# Tuning a minibinder against an AsnC family regulator

The target, an AsnC family transcriptional regulator from Pseudomonadota: MSFSASDRTFLNLLQKNAIIPKNELIEQAGMSGTTLWRKIQEFESNGLIRKRVTLLDPDIAGLSVCIFVSINLANYTPEARTSFEQFVERTPKIMECFSVTGSYDYTLIVREESVSSFERLLMHEILTHPSVASATSQIALKCQKYSTELPL

The starting minibinder, 88 residues long: SSEAGKKAILEIMNKIIDKGAKKLLKELKDIEITEENKETLKEPVEFFKELVEEYIQDGETEKLPQIIDDYYEPLEELKEKIIEEANN

Predicted structure:
Amino acid sequence: MSFSASDRTFLNLLQKNAIIPKNELIEQAGMSGTTLWRKIQEFESNGLIRKRVTLLDPDIAGLSVCIFVSINLANYTPEARTSFEQFVERTPKIMECFSVTGSYDYTLIVREESVSSFERLLMHEILTHPSVASATSQIALKCQKYSTELPL
Amino acid sequence: SSEAGKKAILEIMNKIIDKGAKKLLKELKDIEITEENKETLKEPVEFFKELVEEYIQDGETEKLPQIIDDYYEPLEELKEKIIEEANN
């Protein structure tokens, strides 16, 4: 990391509250309005600040079931990987997809309404995909920690 | 600082900010300004209008002259960028 102390201060404030007033950012980070404006433009332009979003409670939203799905492909060819990754991209209930080291090719994070709705996604879409040889599921019991704040 | 007084100060400050942007556009009248450049000019205008409003709402109007001085720097940077693009 190559952030200045003032950079860390205002980025940490933004990560906690994206709608924090700009005058509070200026006062707490000890920078001018010009500097704040320039820094935000710079960080949006270089992709450090990706977007501003609202986080919802998944239980209240009716998507209380979180599943980790480990995937092995039948063949680890470029064509099979592309086909699988396109399926992932088109499937909203699959929230995250990582290529991983170890015994599996991918790990998915899935959000579902119920165990029954996950079973349908697993049996009718994931396991039927031509690239997929196996899928191993772990249903999360409790989320002990979730943070969107990168430790600067 | 009454609500009517805050509104009056805000209107004056918004006019000052708008005049700065209009002056920049007049200084560039001999250059064709792209739609992208027009959108880019909106960024500092909206940023500094919000900043001014926040300080007015907090009753810190003594900071407004410095905020306006700060505002002129981004305008000059955008002007230089637009001129450089036109020369290429």
């Amino acid at each position: 990391m190559s952030f200045s102390a003032s950079d860390r201060t205002f980025l940490n404030l933004l990560q906690k509250n994206a709608i924090i007033p700009k005058n509070e950012l200026i006062e707490q980070a000890g920078m001018s309005g010009t500097t704040l404006w320039r820094k935000i433009q710079e960080f949006e332009s270089n992709g450090l600040i990706r977007k501003r979003v609202t986080l919802l409670d998944p239980d209240i939203a009716g998507l209380s079931v979180c599943i980790f799905v480990s995937i092995n492909l039948a063949n680890y060819t470029p064509e099979a990987r592309t086909s699988f990754e396109q399926f992932v991209e088109r499937t909203p209930k699959i929230m995250e997809c990582f290529s991983v080291t170890g015994s599996y090719d991918y790990t998915l994070i899935v959000r579902e309404e119920s165990v029954s709705s996950f079973e349908r996604l697993l049996m009718h879409e994931i396991l039927t995909h031509p690239s997929v040889a196996s899928a191993t599921s772990q249903i999360a019991l409790k989320c002990q920690k979730y943070s969107t704040e990168l430790p600067l | 600082s009454s609500e009517a007084g805050k509104k009056a100060i805000l209107e004056i400050m918004n006019k000052i900010i708008d005049k700065g942007a209009k002056k920049l556009l007049k200084e560039l009248k001999d250059i064709e300004i792209t739609e992208e450049n027009k959108e880019t000019l909106k960024e500092p205008v909206e940023f500094f209008k919000e900043l001014v409003e926040e300080y007015i709402q907090d009753g810190e109007t003594e900071k407004l002259p410095q905020i306006i001085d700060d505002y002129y720097e981004p305008l000059e940077e955008l002007k230089e960028k637009i001129i450089e693009e036109a020369n290429n």

The target site has a largely polar stretch, with P21, K22, N23, I26 and E27, and a helix bearing G33, T34, L36, W37 and R38. Binder helix 2 spans the two, placing P44, F47 and F48 against target W37, and E50, L51 and E54 around target K22. Binder helix 3 reaches target E27 and the surface from G33 to R38.

Whether a mutation strengthens or weakens binding is computed, as are the structures, and none of it is confirmed by measurement. Each trial makes one mutation in the best binder so far, called the incumbent.

## Around target K22, N23 and G33

Trial 1, E50N in helix 2, is predicted to be severely damaging. E50 forms a salt bridge with target K22, whereas the variant cannot be placed reliably on the target. Asparagine is shorter and uncharged, so losing that ion pair is the likely cause.

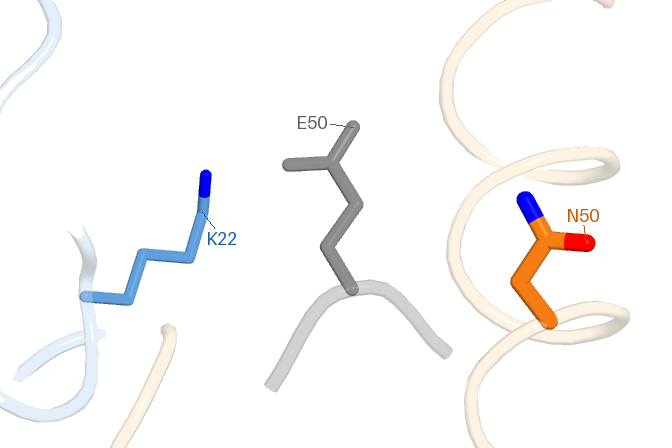
E50N beside target K22, overlaid on the incumbent's pose, with the old side chain gray, the new one orange and the target blue. Here and below, any dashes link polar atoms that lie close in one sampled model; a bond that most other predictions lack is treated as absent in the text.

Trial 2 makes E54Q, one turn along, and the predicted effect is strongly negative. E54 rests against target P21, K22 and N23 and hydrogen-bonds to the backbone of K22 and N23. With glutamine, no dependable binding mode emerges. The side chains are similar in shape, which suggests that an amide is a poor substitute for a carboxylate facing these backbone NH groups.

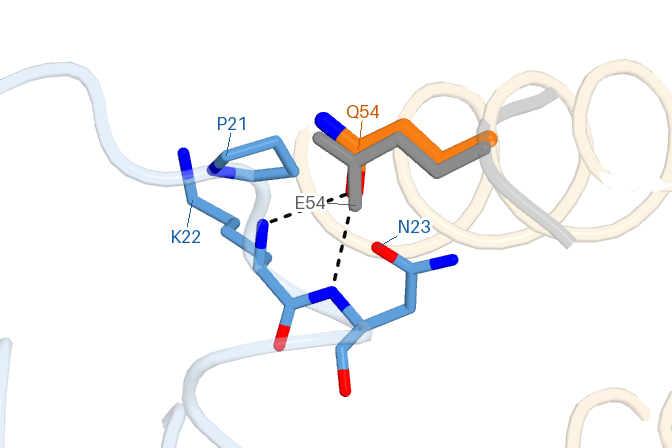
E54Q with target P21, K22 and N23.

In trial 3, L51M gives a poorer predicted binder. Leucine sits against target K22, N23 and I26; methionine keeps K22 and I26 but trades N23 for G33. Binder F47 and D70 also gain packing on target I40 and G33, respectively. Branched leucine may simply fit better than a flexible chain.

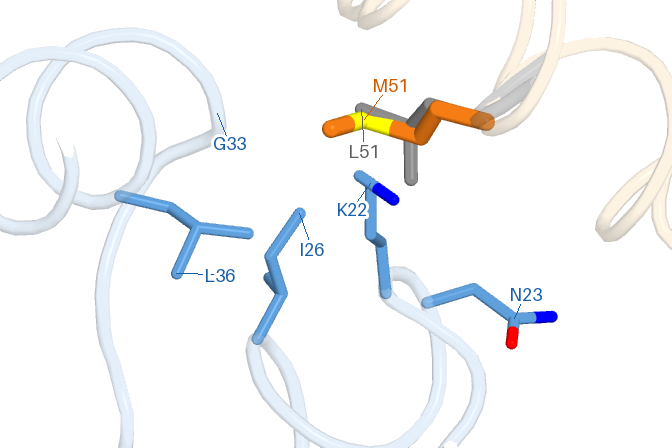
L51M among target K22, N23, I26, G33 and L36.

Trial 4, D70N in helix 3, has a strongly negative predicted effect. D70 hydrogen-bonds to the backbone of target G33 and, through its own backbone, to target T34. The variant's placement is uncertain. Negative charge often suits the start of a helix, which may explain the preference for aspartate.

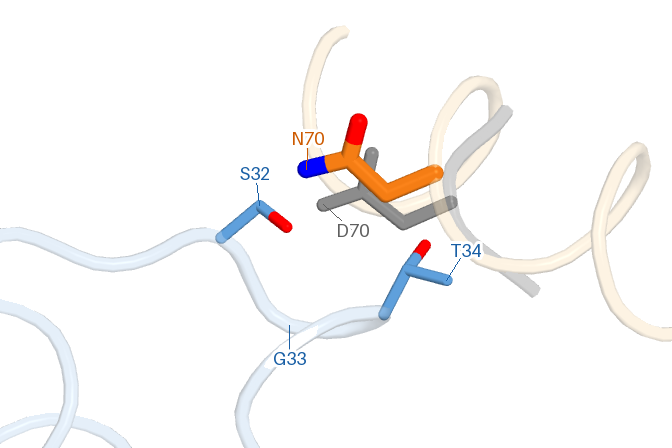
D70N near target S32, G33 and T34, overlaid on the incumbent's pose.

Trial 5 introduces E50R and yields a much poorer predicted binder. A positive side chain replaces the salt-bridge partner of target K22, and no convincing complex results. Repulsion may contribute, though E50N suggests that losing the acid is already costly.

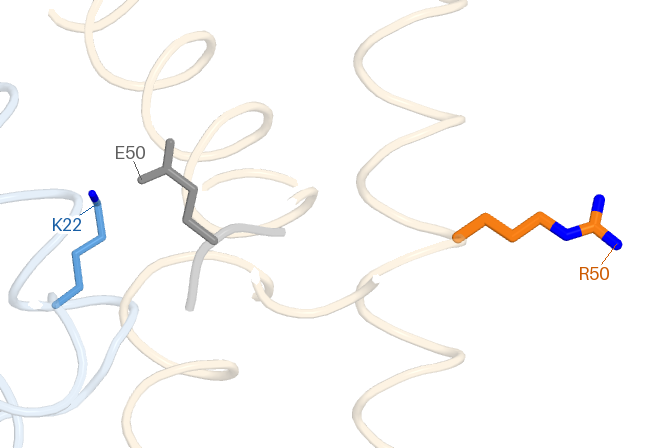
E50R beside target K22, overlaid on the incumbent's pose.

Trial 6, L51A, is predicted to be highly damaging. The variant has no well-defined position on the target. A methyl group probably cannot fill the space that leucine occupies against target K22, N23 and I26.

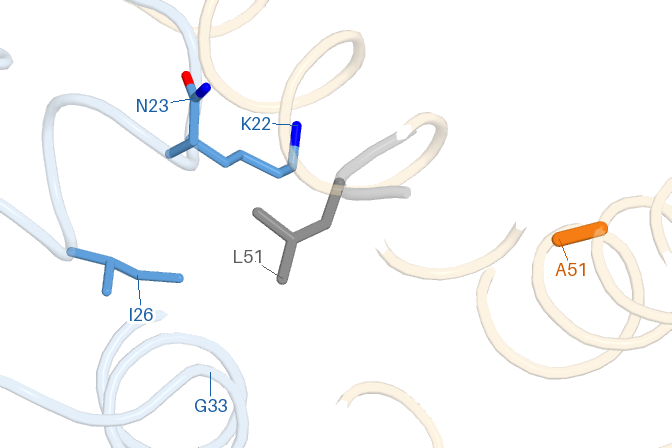
L51A near target K22, N23, I26 and G33, overlaid on the incumbent's pose.

## Along binder helix 2

Trial 7, V52A, is predicted to be advantageous and becomes the incumbent. Neither valine nor alanine here makes lasting contact with the target, but binder F47 gains packing on target I40, and binder D70 on target G33. Alanine favors helices more than valine does, so the benefit may come through the binder's own structure. The added contacts cannot be the whole explanation, since L51M gains them too.

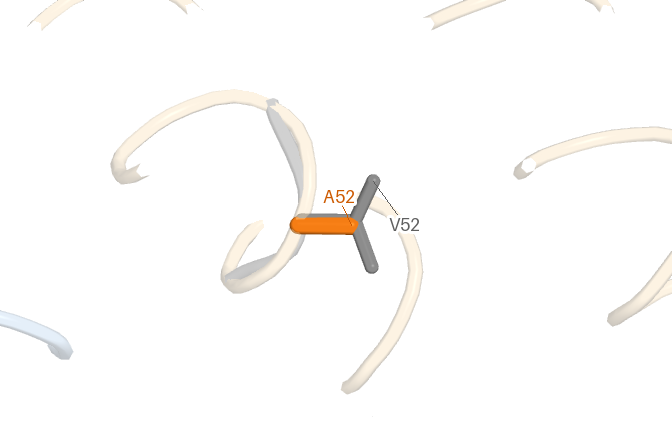
V52A, with no target residue close enough to draw.

Trial 8 adds F47V to this incumbent, with a strongly negative predicted effect. The phenylalanine ring lies against target K22, L36, W37 and I40, and with valine the bound arrangement is unresolved. A small, branched side chain presumably cannot span that broad surface.

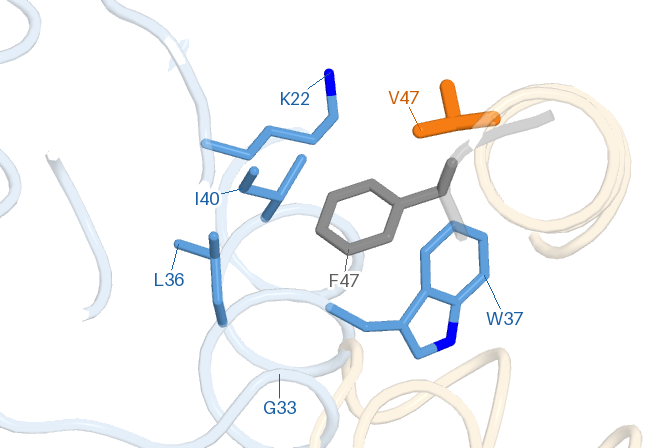
F47V among target K22, G33, L36, W37 and I40, overlaid on the incumbent's pose.

In trial 9, E54T makes a far poorer predicted binder. No reliable complex is obtained. Threonine is short, neutral and branched near the backbone, so it probably cannot reproduce glutamate's hydrogen bonds to target K22 and N23.

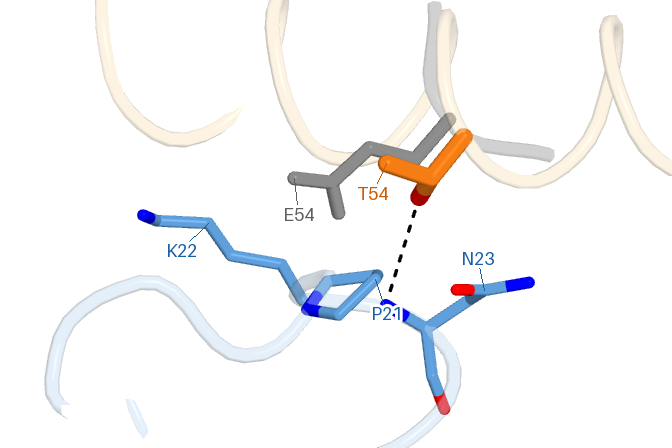
E54T with target P21, K22 and N23.

Trial 10, L51D, is predicted to be very damaging. The binder again lacks a trustworthy placement. Although target K22 is positive, this position also meets target I26, and it appears to need nonpolar bulk more than a complementary charge.

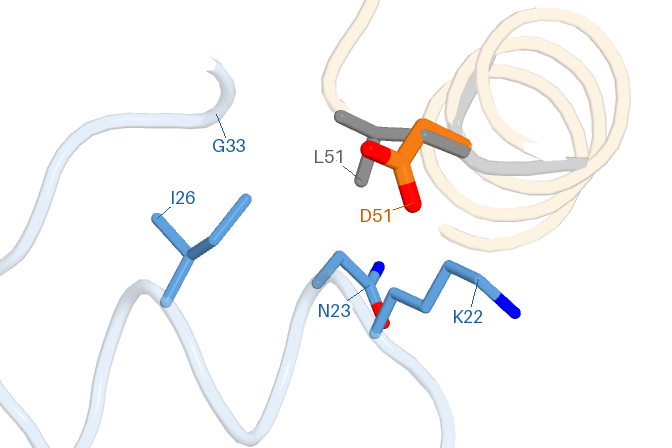
L51D near target K22, N23, I26 and G33, overlaid on the incumbent's pose.

Trial 11, D58S, is predicted to be tolerated, with little change, and is not kept. Aspartate hydrogen-bonds to target N23, while serine only grazes it; a contact between binder P74 and target T34 also drops away. The D58 hydrogen bond seems to contribute little.

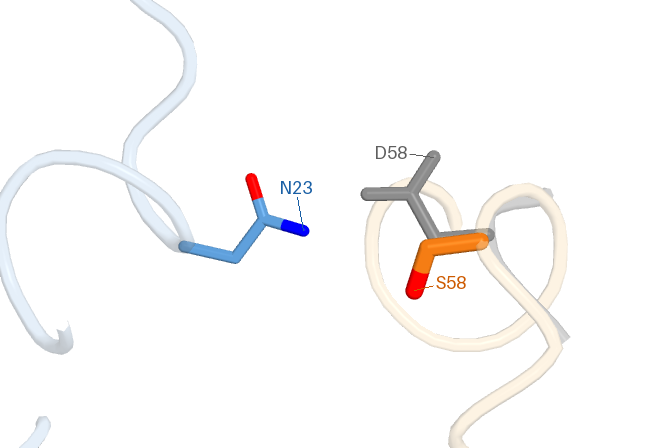
D58S beside target N23.

For trial 12, E54D, the predicted effect is negative. Aspartate retains the hydrogen bonds to the backbone of target K22 and N23 and still touches P21 and N23. It loses the packing on K22, however, and binder F47 loses target I40. Since the charge is preserved, glutamate's extra length appears to matter as well.

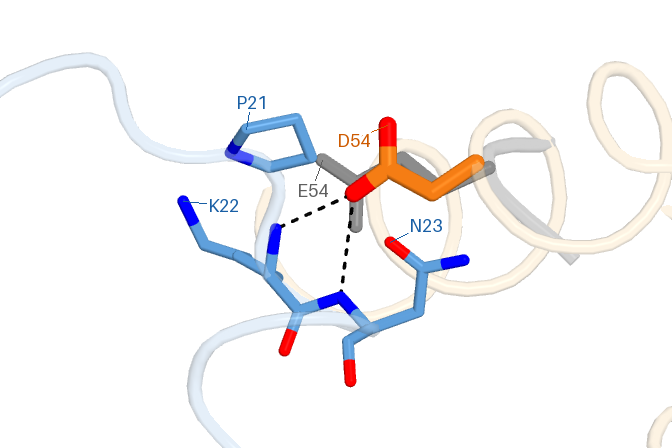
E54D with target P21, K22 and N23.

## Around target W37

For trial 13, P44L in helix 2, the predicted effect is strongly positive, and V52A/P44L becomes the incumbent. Proline and leucine each lie against target W37, and binder F47 loses its contact with target I40, so the contacts alone do not explain the gain. Leucine may cover the indole ring better while restoring the helical backbone NH that proline lacks.

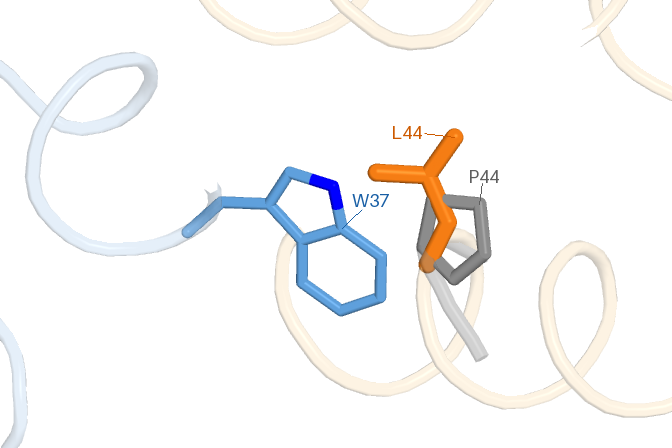
P44L beside target W37.

Trial 14 makes T40M, a turn earlier, and the predicted effect is neutral, so the incumbent stays. Either side chain only brushes target W37 and Q41. This position is probably too peripheral for added hydrophobic bulk to help.

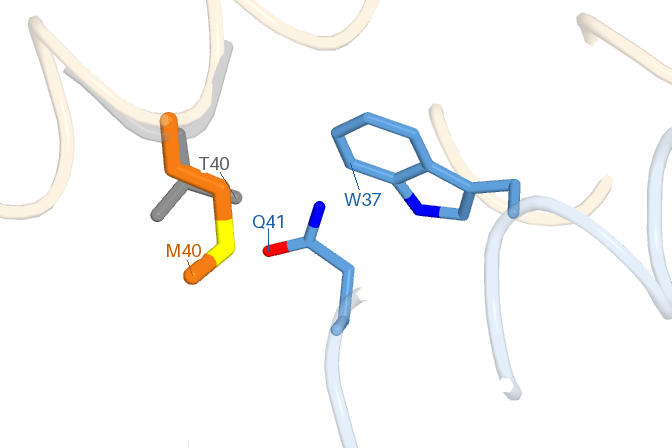
T40M near target W37 and Q41.

Trial 15, P74H in helix 3, gives a much poorer predicted binder. Proline rests on target W37, and histidine additionally reaches target T34 and R38. Binder D70 gains a hydrogen bond to T34 but loses its hydrogen bond and packing with target G33, which binder F48 also leaves. The larger ring may wedge the binder away from that glycine.

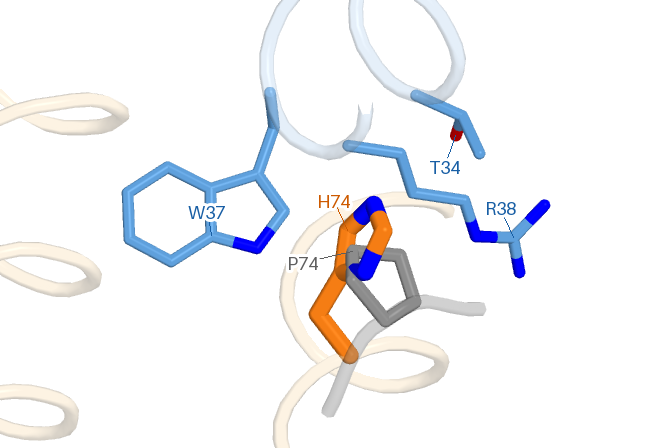
P74H with target T34, W37 and R38.

## Where helix 2 meets target N23 and W37

Trial 16, E54H, is predicted to be damaging. Histidine still touches target P21 and N23 and hydrogen-bonds to the K22 backbone, but loses the N23 backbone bond and the K22 packing. Binder E50 gains packing on K22, while binder D58 comes near the like-charged target E24. Partial retention of the backbone bonding may limit the harm, though the contacts do not show why glutamine cannot do the same.

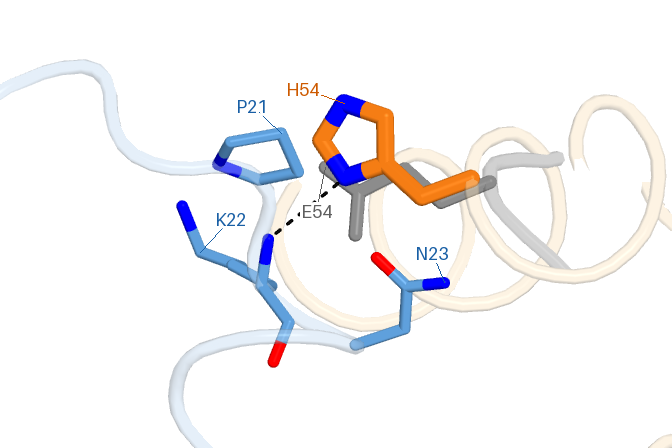
E54H with target P21, K22 and N23.

In trial 17, L44Y is a poorer predicted binder than the incumbent. Tyrosine stays against target W37, but binder F48, D70 and E73 lose their packing on target W37, G33 and T34, respectively. The bulky ring probably disturbs the surrounding fit.

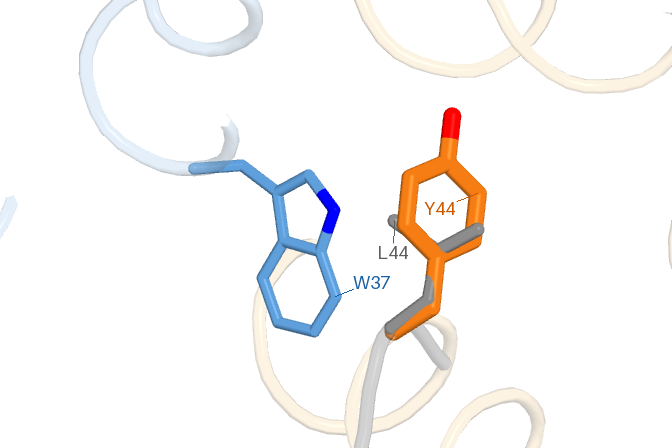
L44Y beside target W37.

Trial 18, E54I, has a strongly negative predicted effect. Isoleucine keeps only the packing on target N23, and binder Y55 loses its hydrogen bond to target E27. A hydrocarbon side chain cannot accept hydrogen bonds from the target backbone, which likely accounts for much of the penalty.

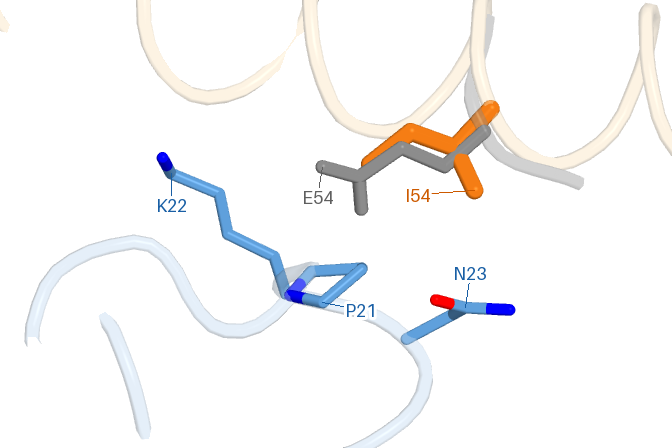
E54I with target P21, K22 and N23.

## The whole interface

The best design overall is V52A/P44L, a far better predicted binder than the start, with a confidently modelled interface.

Its sequence: SSEAGKKAILEIMNKIIDKGAKKLLKELKDIEITEENKETLKELVEFFKELAEEYIQDGETEKLPQIIDDYYEPLEELKEKIIEEANN

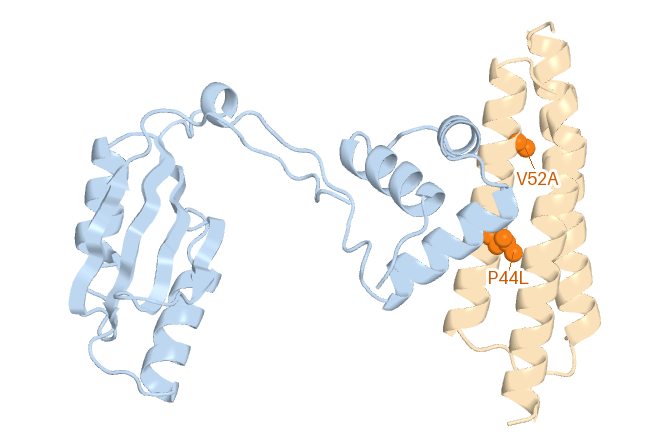
The final complex, with the target pale blue, the binder pale orange and the side chains changed by V52A/P44L as orange spheres.

The predictions favor a hydrophobic strip on binder helix 2: leucine at 44 against target W37, phenylalanine at 47 across target K22, L36 and W37, and leucine at 51 against target K22, N23 and I26. Around that strip they favor precisely placed acids, with E50 pairing with target K22, E54 meeting the backbone of target K22 and N23, and D70 meeting the backbone of target G33. Alanine is preferred to valine at binder position 52, apparently for indirect reasons, while positions 40 and 58 tolerate the substitutions tried.

By the same predictions, a binder should avoid neutralizing the acids at 50, 54 and 70, reversing the charge at 50, shortening E54, shrinking F47, or making position 51 smaller, charged or more flexible. Near target W37, fit appears to matter more than bulk: leucine is favored over tyrosine at 44, and compact proline over histidine at 74.